# Minibinder variants against a putative pterin-4-alpha-carbinolamine dehydratase

The target is a putative pterin-4-alpha-carbinolamine dehydratase. Its site consists of an exposed strand edge, the helix beside it and the loop that joins them.

Target sequence: MSNLHELKCEACHIDAPKVTDLELEEMLQGISQWRVIERDGIKQLEREFTFKNFKLAWAFSNKIAELAEAEFHHPTITLEWGKVTVCWWSHSAKGLHKNDFICAAKTDRCLE

Starting binder, 67 residues: SMVVRTSNPDYEFVTVLGPFRGQVRATIEKFDRHTGALLEEREVVGTRAEARAAFWAFMAAGRRELQ

In the starting model, the binder's first strand pairs with the target strand, and its helix lies against the target helix. Every structure and outcome here is computed, and nothing about binding has been measured. Each change is made to the binder, in the best design so far.

Design 1. The change is methionine 2 to arginine, in the first strand, where methionine rests against target Ala65, Glu69, His74 and Pro75. The design ranks far worse than the start, and the calculation cannot place it reliably. A charged tip is probably hard to accommodate in this partly nonpolar niche.

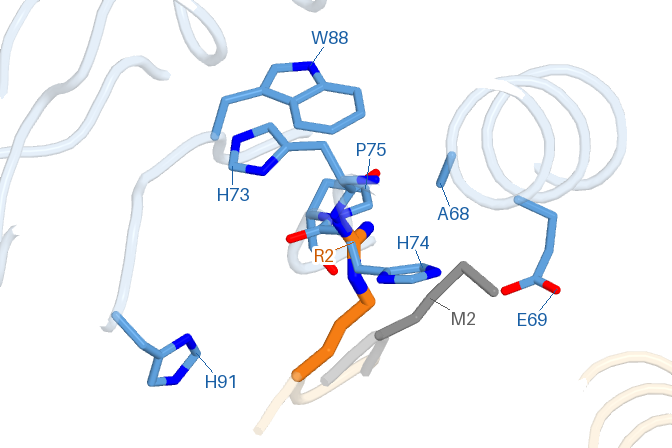
Methionine 2 (gray) to arginine (orange) is laid onto the earlier pose, with target residues including Glu69, His74 and Pro75 in blue. Only one of the repeated predictions is pictured each time, with dashes for its possible hydrogen bonds; only those that persist from model to model count as bonds in the text.

Design 2. Arginine 5 changes to histidine. This strand residue makes backbone hydrogen bonds with target Ile77 and Leu79 and lies against Thr78. The calculation strongly disfavors the change and yields no dependable arrangement. A short ring may cover the target threonine less well than a long, flexible side chain.

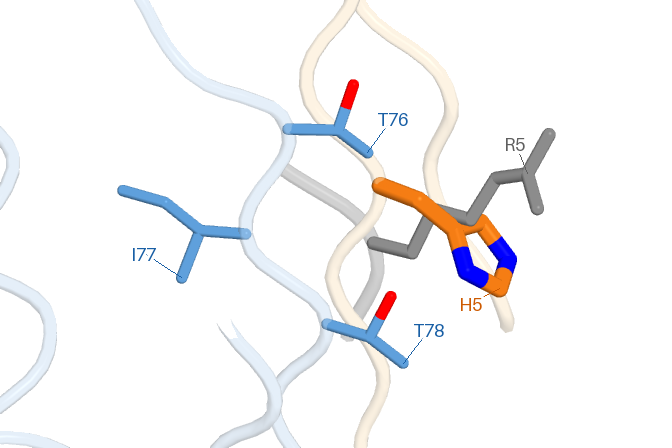
Arginine 5 to histidine is overlaid on the earlier pose beside target Thr76, Ile77 and Thr78.

Design 3. In the binder helix, arginine 48 changes to tryptophan. The arginine forms a salt bridge with target Glu69, hydrogen-bonds to its backbone and touches Phe72. This design scores far below the start. Its placement is uncertain, but losing the charge pairing is a plausible cause.

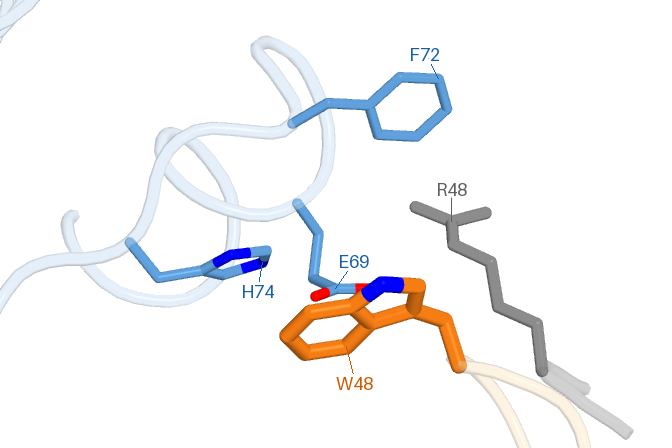
Arginine 48 to tryptophan is overlaid on the earlier pose near target Glu69, Phe72 and His74.

Design 4. Serine 7, whose backbone hydrogen-bonds to target Leu79 along the paired strands, changes to lysine. The modelled interface improves greatly, and the change is carried forward. Lysine keeps the backbone bond and adds contact with target Thr78 and Glu80, while binder Arg48 loses its bond to the Glu69 backbone. The longer side chain probably helps by covering the target strand and bringing positive charge near the glutamate.

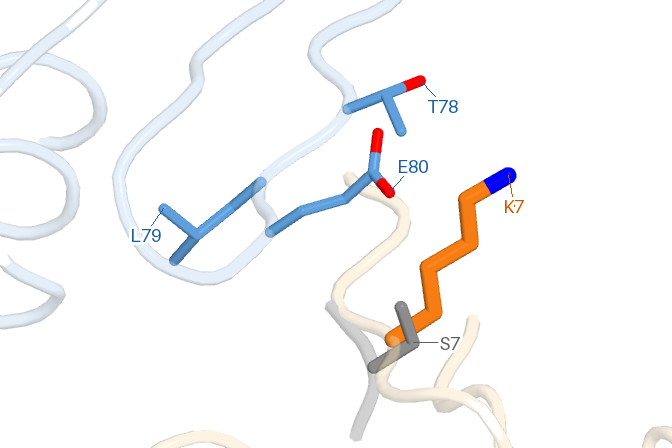
Serine 7 to lysine is shown with target Thr78, Leu79 and Glu80.

Design 5. The change is valine 4 to arginine, at a strand position that sits against target Ile77. The result ranks far worse than design 4, with no trustworthy placement. Valine suits both a strand and a hydrophobic neighbor, whereas arginine probably crowds the space and buries a charge.

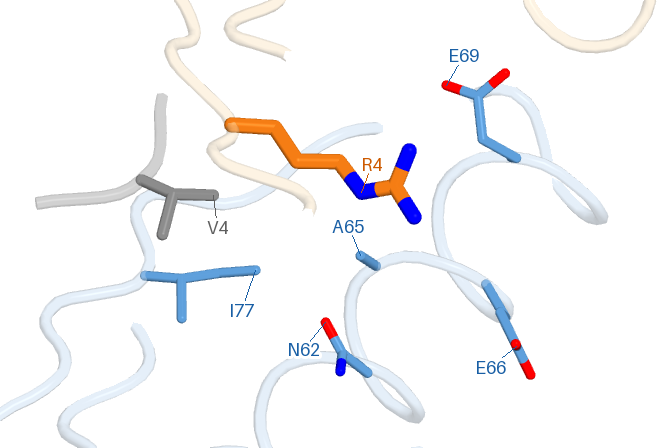
Valine 4 to arginine appears with target residues including Ala65, Glu69 and Ile77.

Design 6. Lysine 7 changes to asparagine. The lysine touches target Thr78 and Glu80 and bonds to the Leu79 backbone. This variant scores far below the best design so far, and its contacts cannot be assigned reliably. Like serine, asparagine is short and neutral, which suggests that reach or charge matters here.

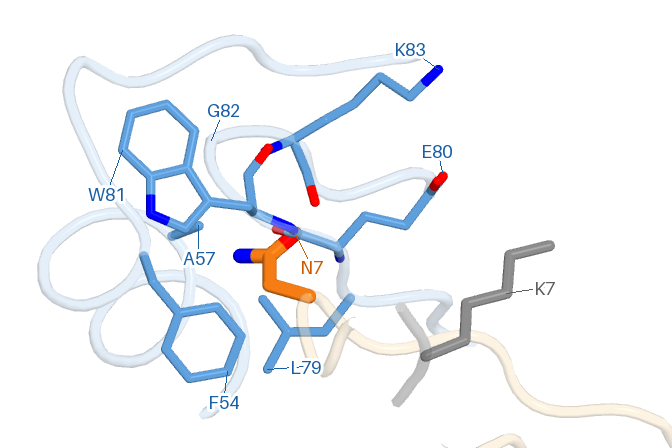
Lysine 7 to asparagine is overlaid on the earlier pose near target Leu79, Glu80 and Trp81.

Design 7. Tryptophan 56, a helix residue lying against target Asn62, Ala65 and Glu66, changes to phenylalanine. The calculation favors the change, and it is kept alongside Lys7. Phenylalanine touches the same residues. Binder Met2 trades target Glu69 for Ala68, and binder Leu17 and Arg52 gain contact with Glu69. The smaller ring may let the helices settle together more easily.

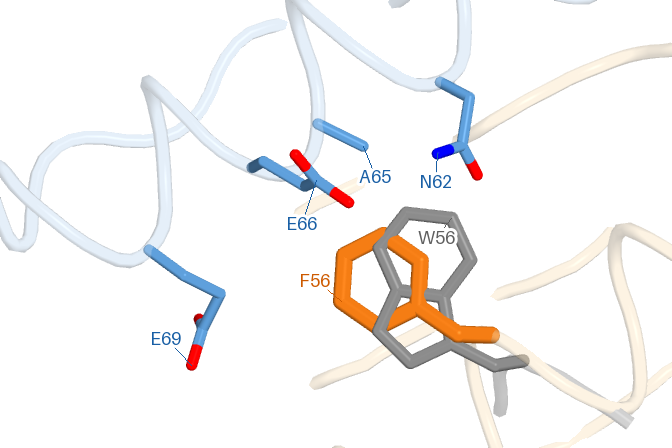
Tryptophan 56 to phenylalanine is shown with target Asn62, Ala65, Glu66 and Glu69.

Design 8. Alanine 60, in the helix, only grazes target Trp58 and changes to glutamine. The ranking is about level with design 7, so alanine stays. Glutamine makes fuller contact with the tryptophan, but this brings no evident benefit.

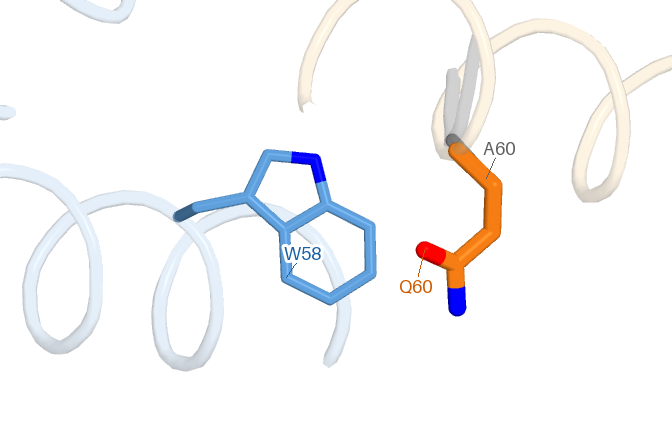
Alanine 60 to glutamine is drawn beside target Trp58.

Design 9. The change is arginine 52 to tyrosine. This helix arginine lies against target Glu69 and forms a salt bridge with it. The modelled interface deteriorates. Tyrosine still touches Glu69 but cannot pair with its charge, which is the likely cost. Binder Leu17 and Met59 also lose contacts, although binder Arg63 gains hydrogen bonds to target Ser61 and Asn62 and reaches Leu79.

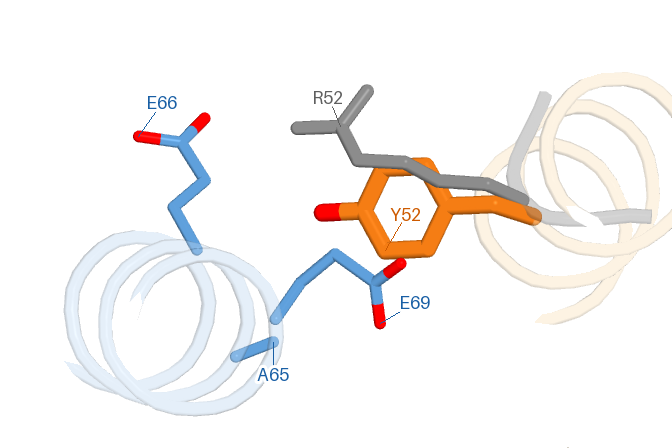
Arginine 52 to tyrosine appears with target Ala65, Glu66 and Glu69.

Design 10. Methionine 59 changes to leucine. From the binder helix, the methionine touches target Asn62 and has a backbone hydrogen bond to Trp58. The calculation shows no clear preference, and methionine is retained. Leucine only brushes target Trp58, Asn62 and Ala65, suggesting that close contact here contributes little.

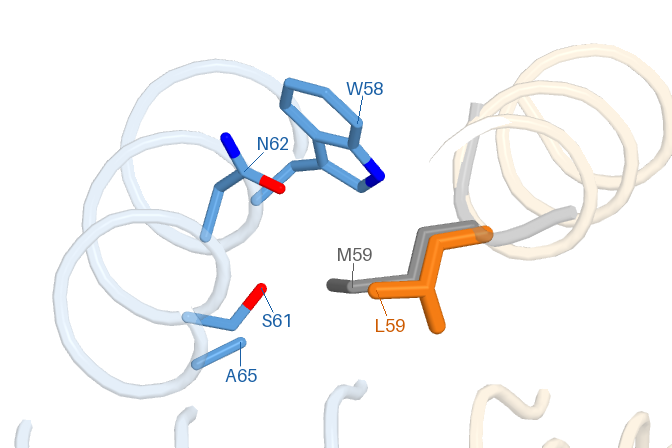
Methionine 59 to leucine is shown with target Trp58, Ser61, Asn62 and Ala65.

Design 11. Methionine 2, now nestled among target Ala65, Ala68, His74 and Pro75, changes to leucine. The design scores below design 7. Leucine misses Ala68, and neighboring binder Val3 loses its backbone bond to target Pro75 and its contact with Thr76. Binder Met59 also parts from target Asn62. The branched side chain may fit less well than methionine and disturb this end of the strand pairing.

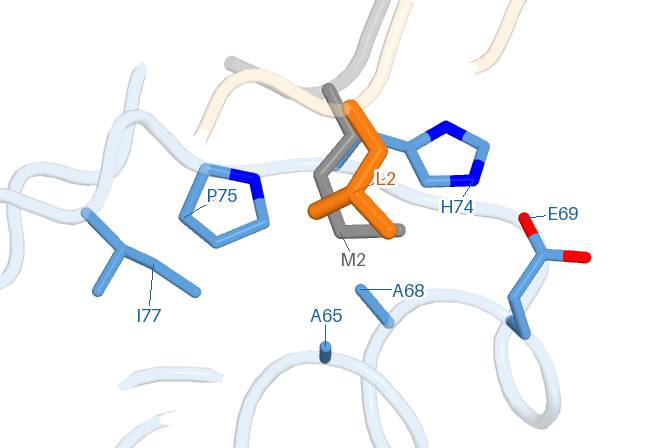
Methionine 2 to leucine is drawn among target residues including Ala65, Ala68, His74 and Pro75.

Design 12. The change is methionine 59 to tryptophan, replacing the residue that meets target Trp58 and Asn62. It is disfavored by the calculation. The ring spreads over target Trp58, Ser61, Asn62 and Ala65, but contacts shift elsewhere: binder Met2, Thr6 and Leu17 lose target Ala68, Phe54 and Glu69, respectively. The bulk probably displaces the binder, and new contacts by its Met2 and Lys7 do not appear to compensate.

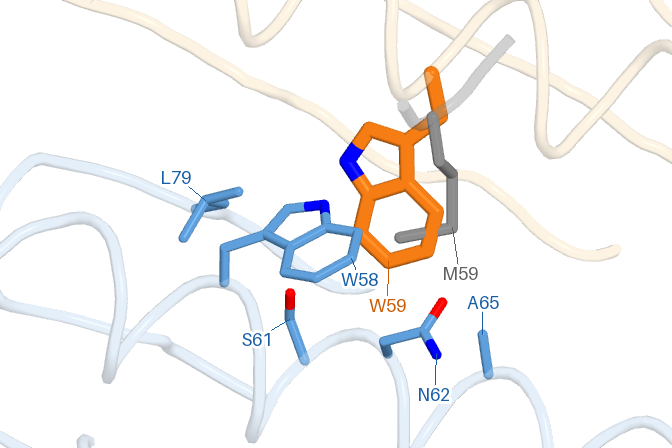
Methionine 59 to tryptophan appears with target Trp58, Ser61, Asn62, Ala65 and Leu79.

Design 13. Arginine 63, late in the helix and touching target Phe54 and Trp58, changes to alanine. This ranks better and becomes the best design so far. Alanine still meets both aromatic residues. Binder Met59 gains target Ser61 and Ala65 but loses its bond to Trp58, while binder Thr6 and Phe56 lose target Phe54 and Asn62, respectively. A small, helix-favoring side chain may sit more comfortably on this aromatic surface.

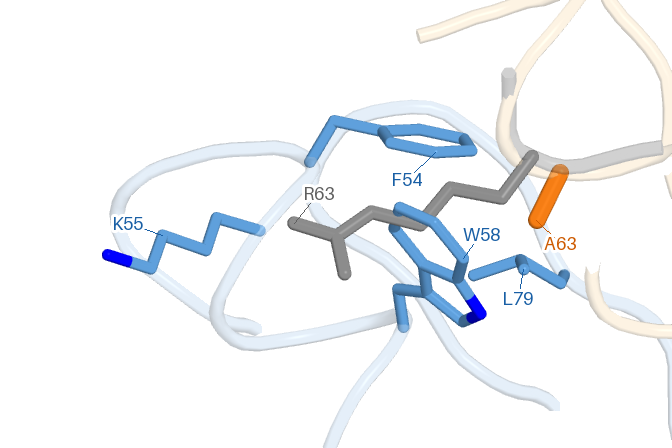
Arginine 63 to alanine is shown with target Phe54, Lys55, Trp58 and Leu79.

Design 14. Threonine 6, a strand residue against target Leu79, changes to valine. The result ranks about the same as design 13, and threonine remains. Valine keeps Leu79 and adds target Phe54. The two side chains have similar branched shapes, which may explain why either serves.

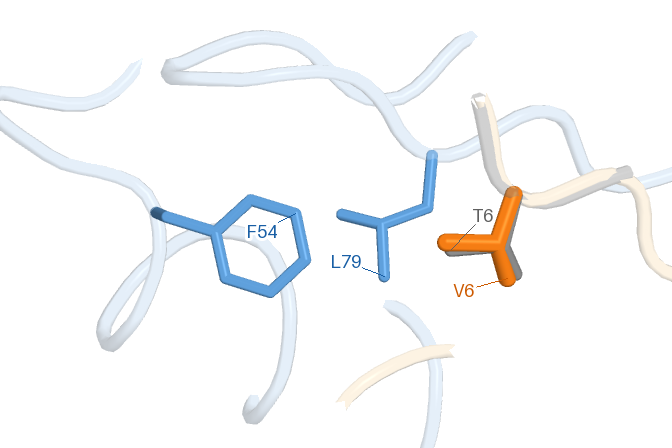
Threonine 6 to valine is drawn beside target Phe54 and Leu79.

Design 15. Methionine 59, now against target Ser61, Asn62 and Ala65, changes to glutamine. The ranking hardly moves, and the change is not kept. Glutamine makes only glancing contact with target Trp58, Asn62 and Leu79. As with leucine, the position seems tolerant of a medium-sized side chain.

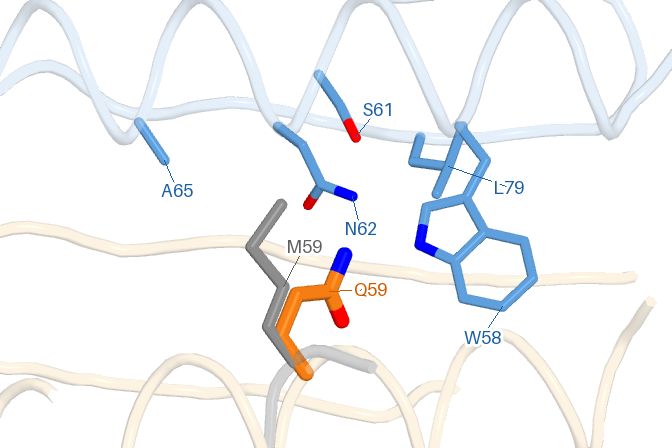
Methionine 59 to glutamine appears with target Trp58, Ser61, Asn62, Ala65 and Leu79.

Design 16. Alanine 60 to glutamine is tried with binder Ala63 in place, the original residue still just skimming target Trp58. The design scores about level with design 13, which stands. Glutamine lies against Trp58 and hydrogen-bonds to it and to target Asn62. These contacts do not explain the flat result, though they may merely replace bonds to water.

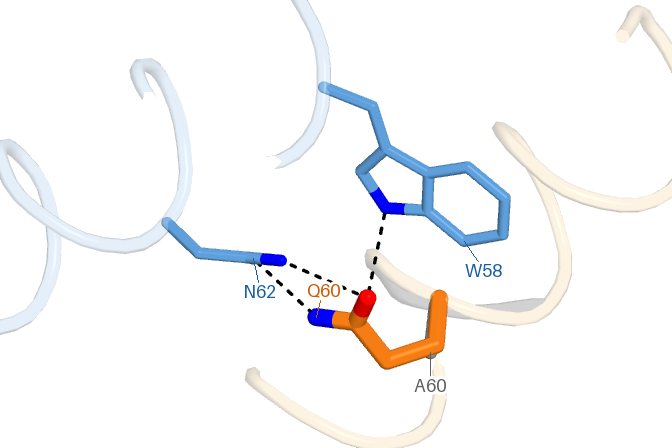
Alanine 60 to glutamine is shown with target Trp58 and Asn62.

Design 13 is the best overall and ranks far better than the start, with a confidently predicted interface. It combines serine 7 to lysine, tryptophan 56 to phenylalanine and arginine 63 to alanine.

Final binder sequence: SMVVRTKNPDYEFVTVLGPFRGQVRATIEKFDRHTGALLEEREVVGTRAEARAAFFAFMAAGARELQ

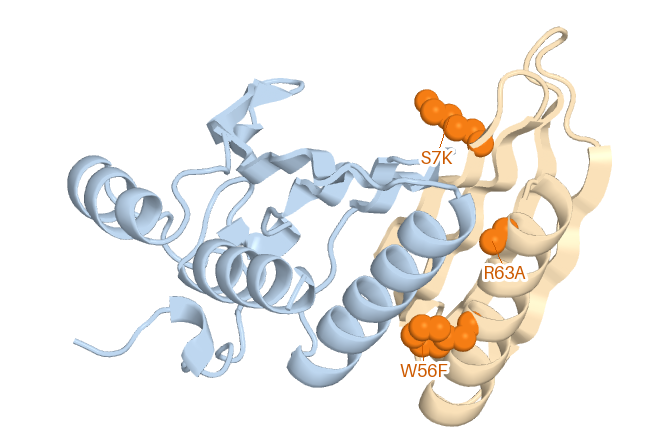
The whole final complex shows the target in pale blue and the binder in pale orange, with side chains that differ from the start as orange spheres.

The predictions favor a binder strand that pairs with the target backbone at Pro75, Ile77 and Leu79. Along the binder strand, they prefer flexible, nonpolar Met2, compact hydrophobic Val4, and long, positive Arg5 and Lys7, while position 6 accepts threonine or valine. On the binder helix, they favor Arg48 and Arg52 paired with target Glu69, a moderate aromatic ring at position 56, and a small residue at position 63 facing target Phe54 and Trp58.

Binder position 59 tolerates several medium-sized side chains, and glutamine at position 60 brings no computed gain. The predictions argue against arginine at binder positions 2 and 4, leucine at 2, histidine at 5, short polar residues at 7, aromatic replacements at 48 and 52, and tryptophan at 59.